Scientist: The binder covers a mostly helical surface of a multi-sensor signal transduction histidine kinase from Candidatus Puniceispirillum marinum.

The target sequence is MTQLCWSFRQVHMMASQQNPKLRFAAIAANLAPARNAVRHYMARNGWQDMEMDVSIALGEVLQNIVRHGFTAHDKSGHFVLYLKATDLRLYIEVVDNALPSDPATWTSAGKPLHEGGHGLRLIKSIAHKVDFIPLKTGNKVCLYFWKR

The starting 71-residue minibinder is MKKKEIEEFYEYQEERRKRARKKLIEKIKKGKGNPEFTKEEKKEMIQEVLAVQDGIDMVLEEMEEERRRRR

This is the structural model for those sequences.
């Protein structure tokens, strides 16, 4: 455990400069601030050329959380962003506490990312890879970008 | 602004967003593996989508405020 704890702390310290965790209340007023925080992270890490593309894909994910993720709940919600970048890969993970929803069960009506609205298609067109994962306590969306 | 007016403006913005998304998707498809796809044309469409996203954010804020007044 000592060697693992030391190694984790050294990697975590160096990785935490590269791997921030950002929490937001799931309200419309936080949509732009959340996108801007990711833009600033990307600029600091050499991903400035894709800032606008990523902002679109992330914006689609976050707006859907705010608009549709809490319609069945009367409690305040949140989402958390986990960011990781290397010279060649950018990873953005969004975890929320909204009602779990499996994309495979989405229809054209009543679902936030249904095919007729083109939001899911746009996310998939911009991101090199996308995973939508229902959790017991919410949802996880993983966005992957690479330069080569 | 009345609730009905907010809802009508939201529907207007959603239709704008649907059209902007579709245009960008088609440009990305045409540009995939095509060296003639200009970076400038894609950038203009990206900025159009971002502008509509900002408009939707504003409408969502108004709808959230309207819901709070009802409670």

How do they meet?

Colleague: Binder helix 1 runs past target R67, E60 and L122, while helix 2 crosses target M52, I56, R35 and Q63. All structures and outcomes here are predictions, with no measured affinities behind them. Each candidate is compared with the template, the best design so far. Mutations are always in the binder.

Scientist: What does K18R do in helix 1?

Colleague: It is predicted to bind more tightly. Lysine only grazes the target's G116 to H118 stretch, whereas arginine rests against G117 and H118. Its broader tip probably supplies more contact while keeping the charge. This becomes the template.

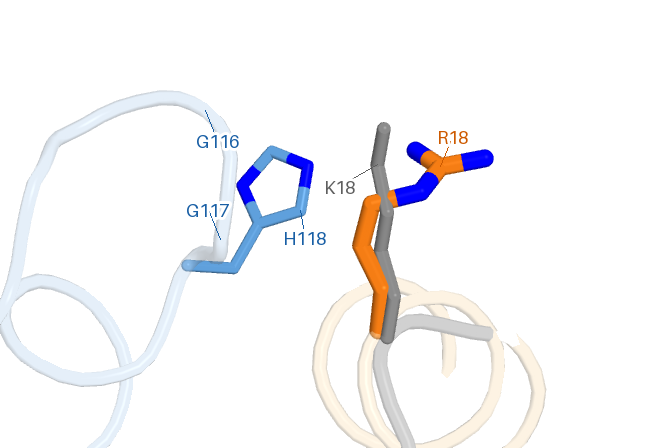
K18R beside target G116, G117 and H118, with the old side chain gray, the new one orange and target residues blue. Each close-up shows one of several predicted models, with close polar atoms joined by dashes; the text goes by what most predictions agree on, which may be fewer bonds.

Scientist: And L24M with L50A, one in each helix?

Colleague: Predicted binding is about the same, so the template stays. Methionine keeps leucine's contact with target L122 and adds I56 and I126. Alanine gives up most of the packing against target M52 and I56. Gain and loss may cancel.

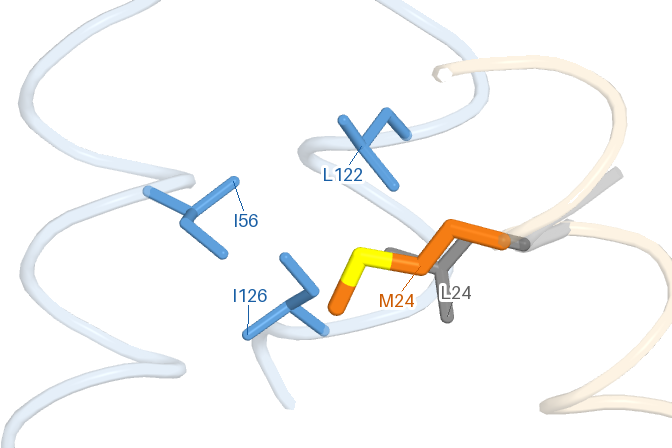
L24M with target I56, L122 and I126.

Scientist: How about K42R in helix 2?

Colleague: That candidate is predicted to bind much more weakly. K42 forms a salt bridge with target D53, but the arginine version has no reliable placement. The charge is unchanged, and the contacts leave the drop unexplained.

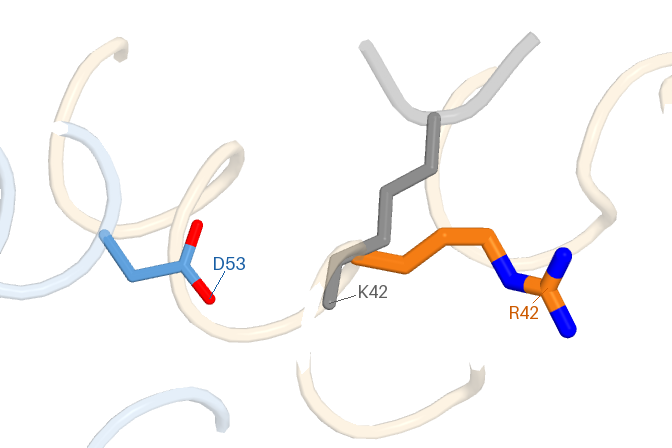
K42R overlaid on the template's pose, near target D53.

Scientist: What about L50F and D57N in that helix?

Colleague: Binding is expected to be far weaker. Phenylalanine trades target M52 for R35 and S55, still touching I56. Asparagine keeps the hydrogen bond to target Q63 but loses aspartate's salt bridge with R35. That lost charge is a plausible cause, though neither mutation is isolated.

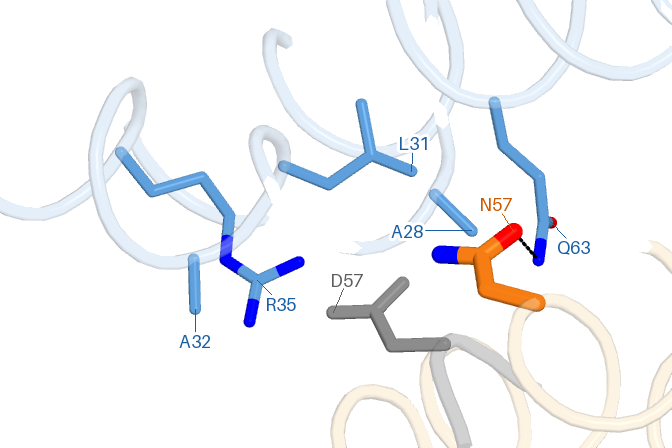
D57N among target A28, L31, A32, R35 and Q63.

Scientist: Take K22Q and I28L in helix 1.

Colleague: The pair is predicted to bind much more weakly. Glutamine gains contact with target H118, while leucine scarcely reaches S125, where isoleucine sits snugly. Branching shape or the lost positive charge could matter, but these small contact changes hardly explain the drop.

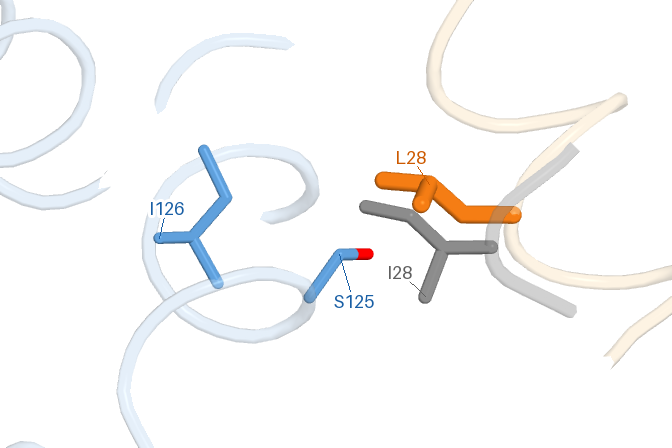
I28L beside target S125 and I126.

Scientist: Then L24W with D57E?

Colleague: Much weaker binding is predicted, with no dependable pose. In the template, L24 touches target L122, and D57 engages L31, R35 and Q63. Both replacements are larger, so either might crowd its site.

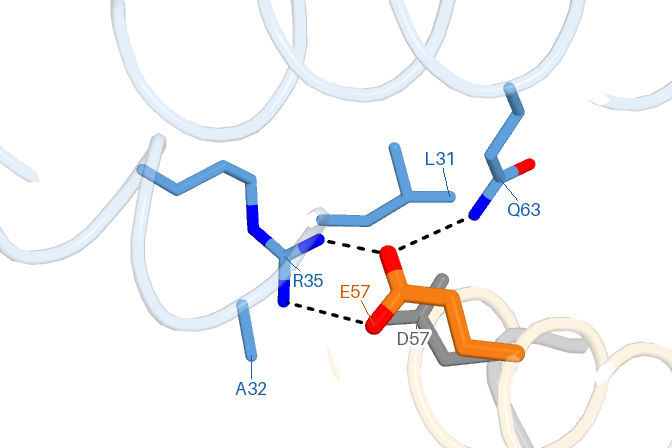
D57E with target L31, A32, R35 and Q63.

Scientist: What happens with L50E?

Colleague: It is predicted to bind far more weakly. Leucine lies against target M52 and I56, and the glutamate candidate cannot be placed with confidence. A charge beside those nonpolar side chains may be costly in this template, but there are no new contacts to confirm that.

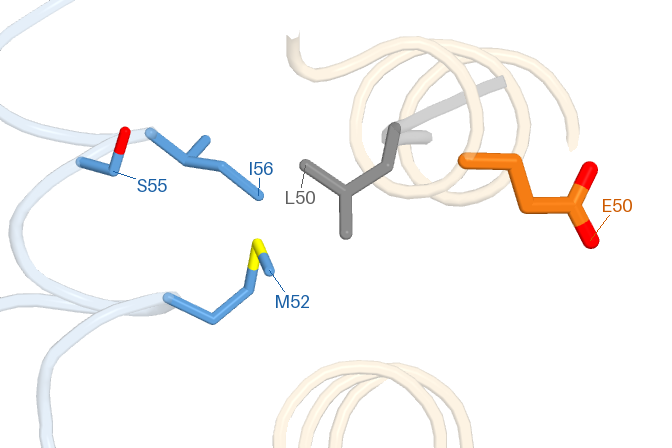
L50E near target M52, S55 and I56.

Scientist: And R21I in helix 1 with E61D in helix 2?

Colleague: Predicted binding weakens sharply. Isoleucine still touches target H118 and L122, but loses arginine's salt bridge to E60 and hydrogen bond to the G117 backbone. Binder R17 switches from target Q63 to E60. The shorter aspartate also withdraws from target A28 and A29, so either mutation could contribute.

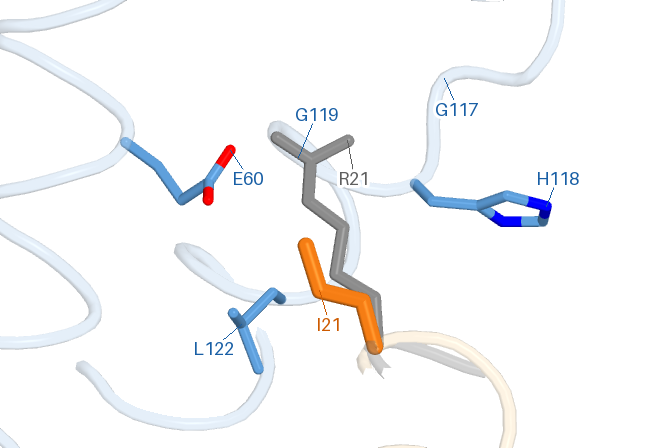
R21I with target E60, G117, H118, G119 and L122.

Scientist: How does R21E fare with L60Y?

Colleague: That candidate is expected to bind much more weakly, and its placement is uncertain. Glutamate could repel target E60, arginine's partner. Tyrosine adds bulk where binder L60, in helix 2, meets target R67. Their effects cannot be separated.

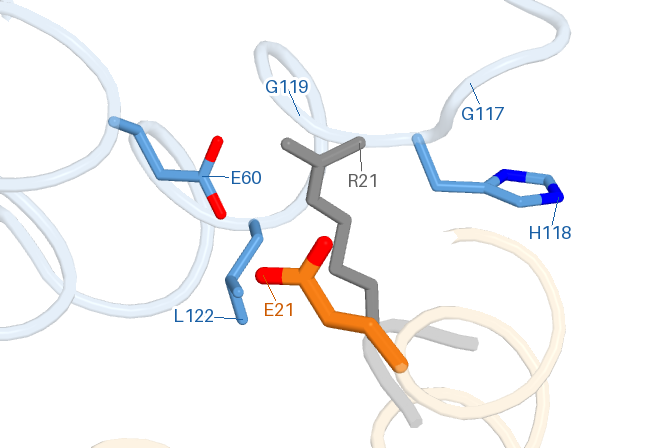
R21E overlaid on the template's pose, near target E60, H118 and L122.

Scientist: What about R71Q, at the binder's tail?

Colleague: It is predicted to bind more weakly. Neither residue makes a lasting target contact. Binder Y10 loses its packing against target R67, but the link to this mutation is unclear.

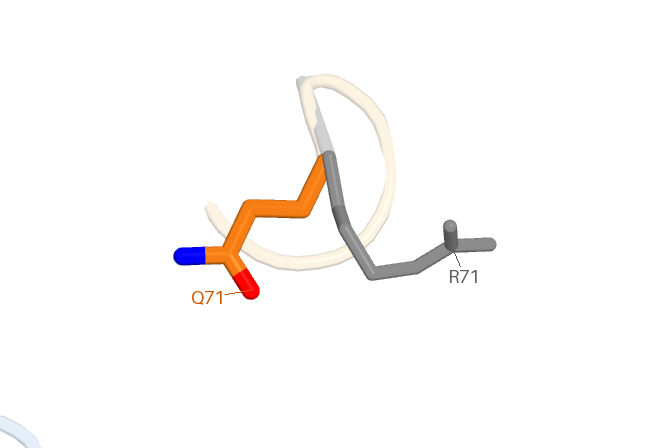
R71Q, with no target residue close enough to show.

Scientist: Consider R18A and I25Q in helix 1.

Colleague: Weaker binding is predicted. Alanine abandons target G117 and H118, while glutamine keeps L122 but loses R121. Binder L24 and I28 lose packing too, suggesting that this part of the helix sits more loosely.

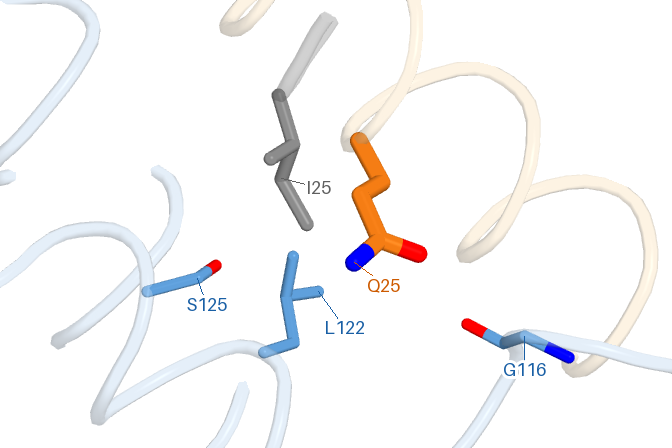
I25Q near target G116, L122 and S125, with the old binder overlaid on the new pose.

Scientist: And Y10L with L24M?

Colleague: Together they are predicted to bind more weakly. Leucine lacks tyrosine's contact with target R67, and methionine moves from L122 to I56. Binder K42 also loses its salt bridge. L24M was tolerated alongside L50A, which casts suspicion on Y10L without isolating it.

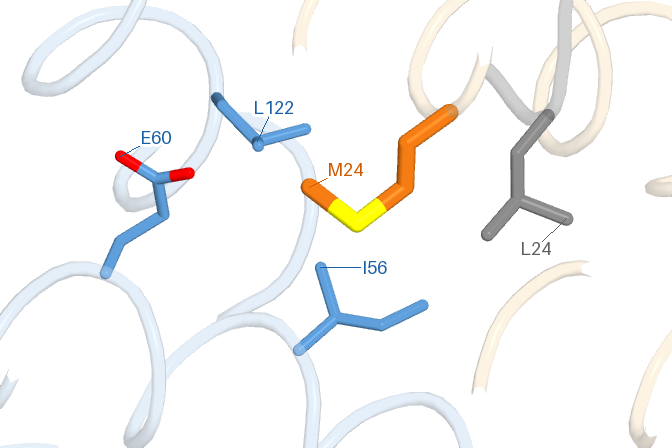
L24M near target I56, E60 and L122, with the old binder overlaid on the new pose.

Scientist: What does R21F do?

Colleague: The prediction is weaker binding. The ring preserves packing against target H118, G119 and L122, but cannot make arginine's bonds to E60 and G117. Binder R17 again leaves target Q63 for E60. In this arrangement, packing apparently does not replace those polar bonds.

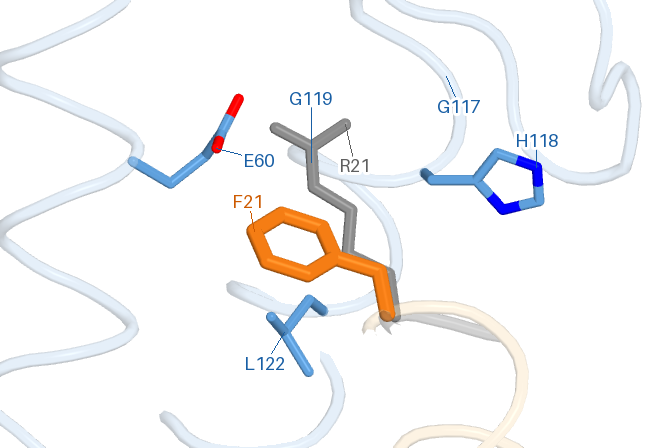
R21F with target E60, G117, H118, G119 and L122.

Scientist: How about R17A with R21Y?

Colleague: Predicted binding is essentially unchanged, and the template stays. Alanine loses the hydrogen bond to target Q63, and tyrosine only brushes I56 and E60. However, the binder shifts, and its R18 bonds to both E60 and Q63, perhaps covering for the two missing arginines.

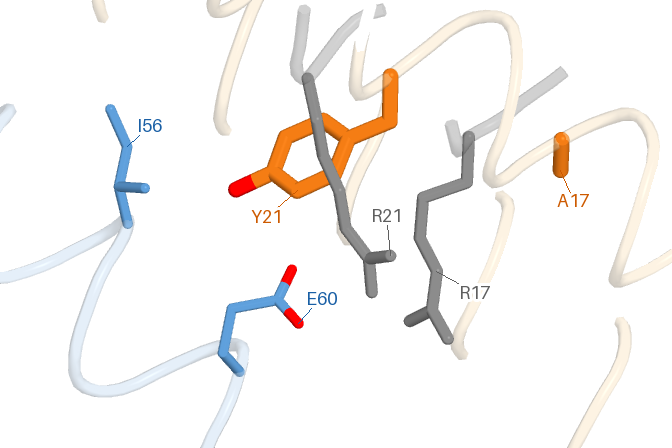
R21Y and R17A with target I56 and E60, the old binder overlaid on the new pose.

Scientist: Then I46N and L50E in helix 2?

Colleague: This candidate is predicted to bind much more tightly. Both original residues lie against target M52 and I56. Now the binder shifts, and asparagine hydrogen-bonds to target E51 and the M52 backbone. Glutamate forms salt bridges with target R35 and R39 and a hydrogen bond to S55. Binder L24 and I28 move onto target I56, keeping it covered.

L50E alone is predicted to weaken binding greatly, so asparagine may permit the pose in which glutamate finds partners. No candidate tests I46N alone. Both mutations enter the template.

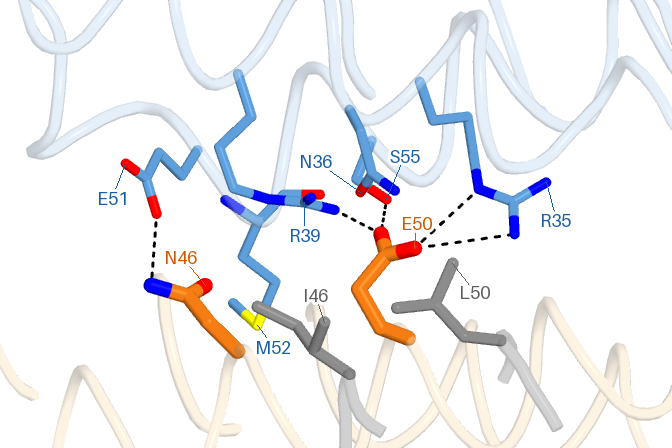
L50E and I46N near target R35, R39, E51, M52 and S55, with the old binder overlaid on the new pose.

Scientist: What about K32T in helix 1 with D54Q in helix 2?

Colleague: Far weaker binding is expected, with no trustworthy pose. In the template, K32 hydrogen-bonds to the target's S125 backbone and D54 pairs with R35. Threonine is shorter and glutamine is uncharged, so either could break an anchor.

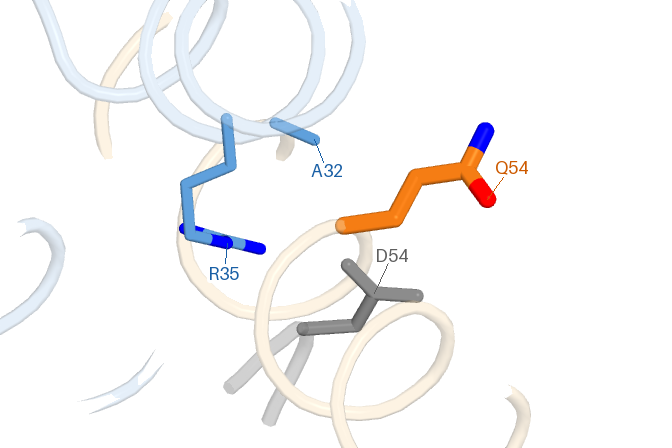
D54Q overlaid on the template's pose, near target A32 and R35.

Scientist: And E11D in helix 1?

Colleague: It is predicted to bind about as tightly, so it is not kept. Neither acid contacts the target consistently, and binder R18 loses its packing against target E115 without evident cost.

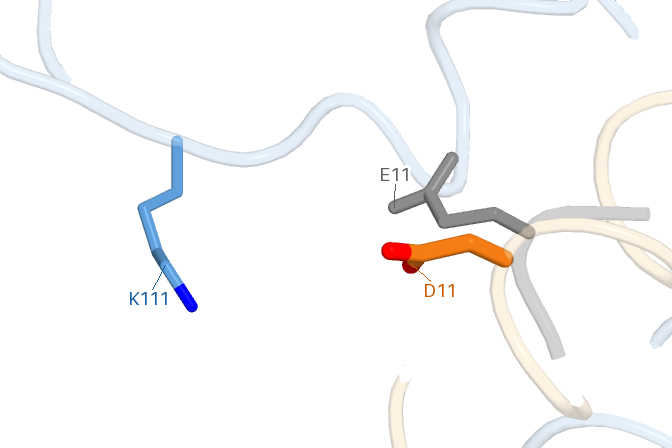
E11D with target K111.

Scientist: Which design comes out best overall?

Colleague: The one carrying K18R, I46N and L50E, which is predicted to bind much more tightly than the start and has a confidently modelled interface.

Its sequence is MKKKEIEEFYEYQEERRRRARKKLIEKIKKGKGNPEFTKEEKKEMNQEVEAVQDGIDMVLEEMEEERRRRR

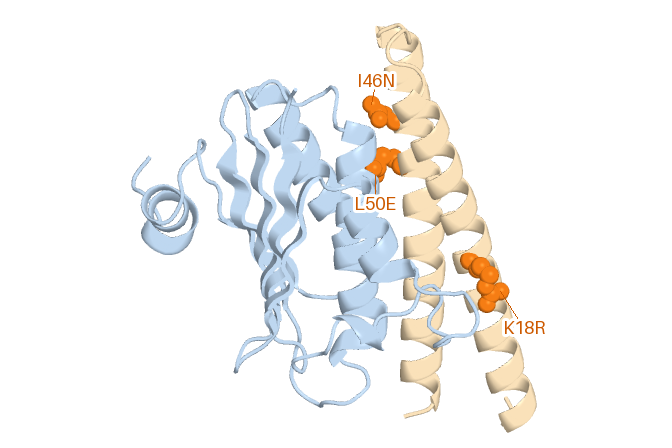
The final complex, with the target pale blue, the binder pale orange and side chains that differ from the start as orange spheres.

Scientist: So what does this target want from a binder?

Colleague: The predictions favor acids at binder positions 50, 54 and 57 around target R35, with E50 also reaching R39 and accompanied by the small, polar N46. They favor arginines at binder 18 and 21, facing target E115 and E60, and retain binder E14 opposite target R67.

Nonpolar binder residues L24, I25, I28, M45 and V49 cover the target's M52, I56, L122 and I126 patch. Binder Q53 and D57 hydrogen-bond to target Q63, while binder K32 and K42 hold target S125 and D49.

The predictions disfavor L50E without I46N, arginine at 42, and removing R21 when R18 does not take over its salt bridge. They also caution against neutralizing D54 or D57 and adding much bulk at 24 or 60, although that evidence comes only from paired mutations.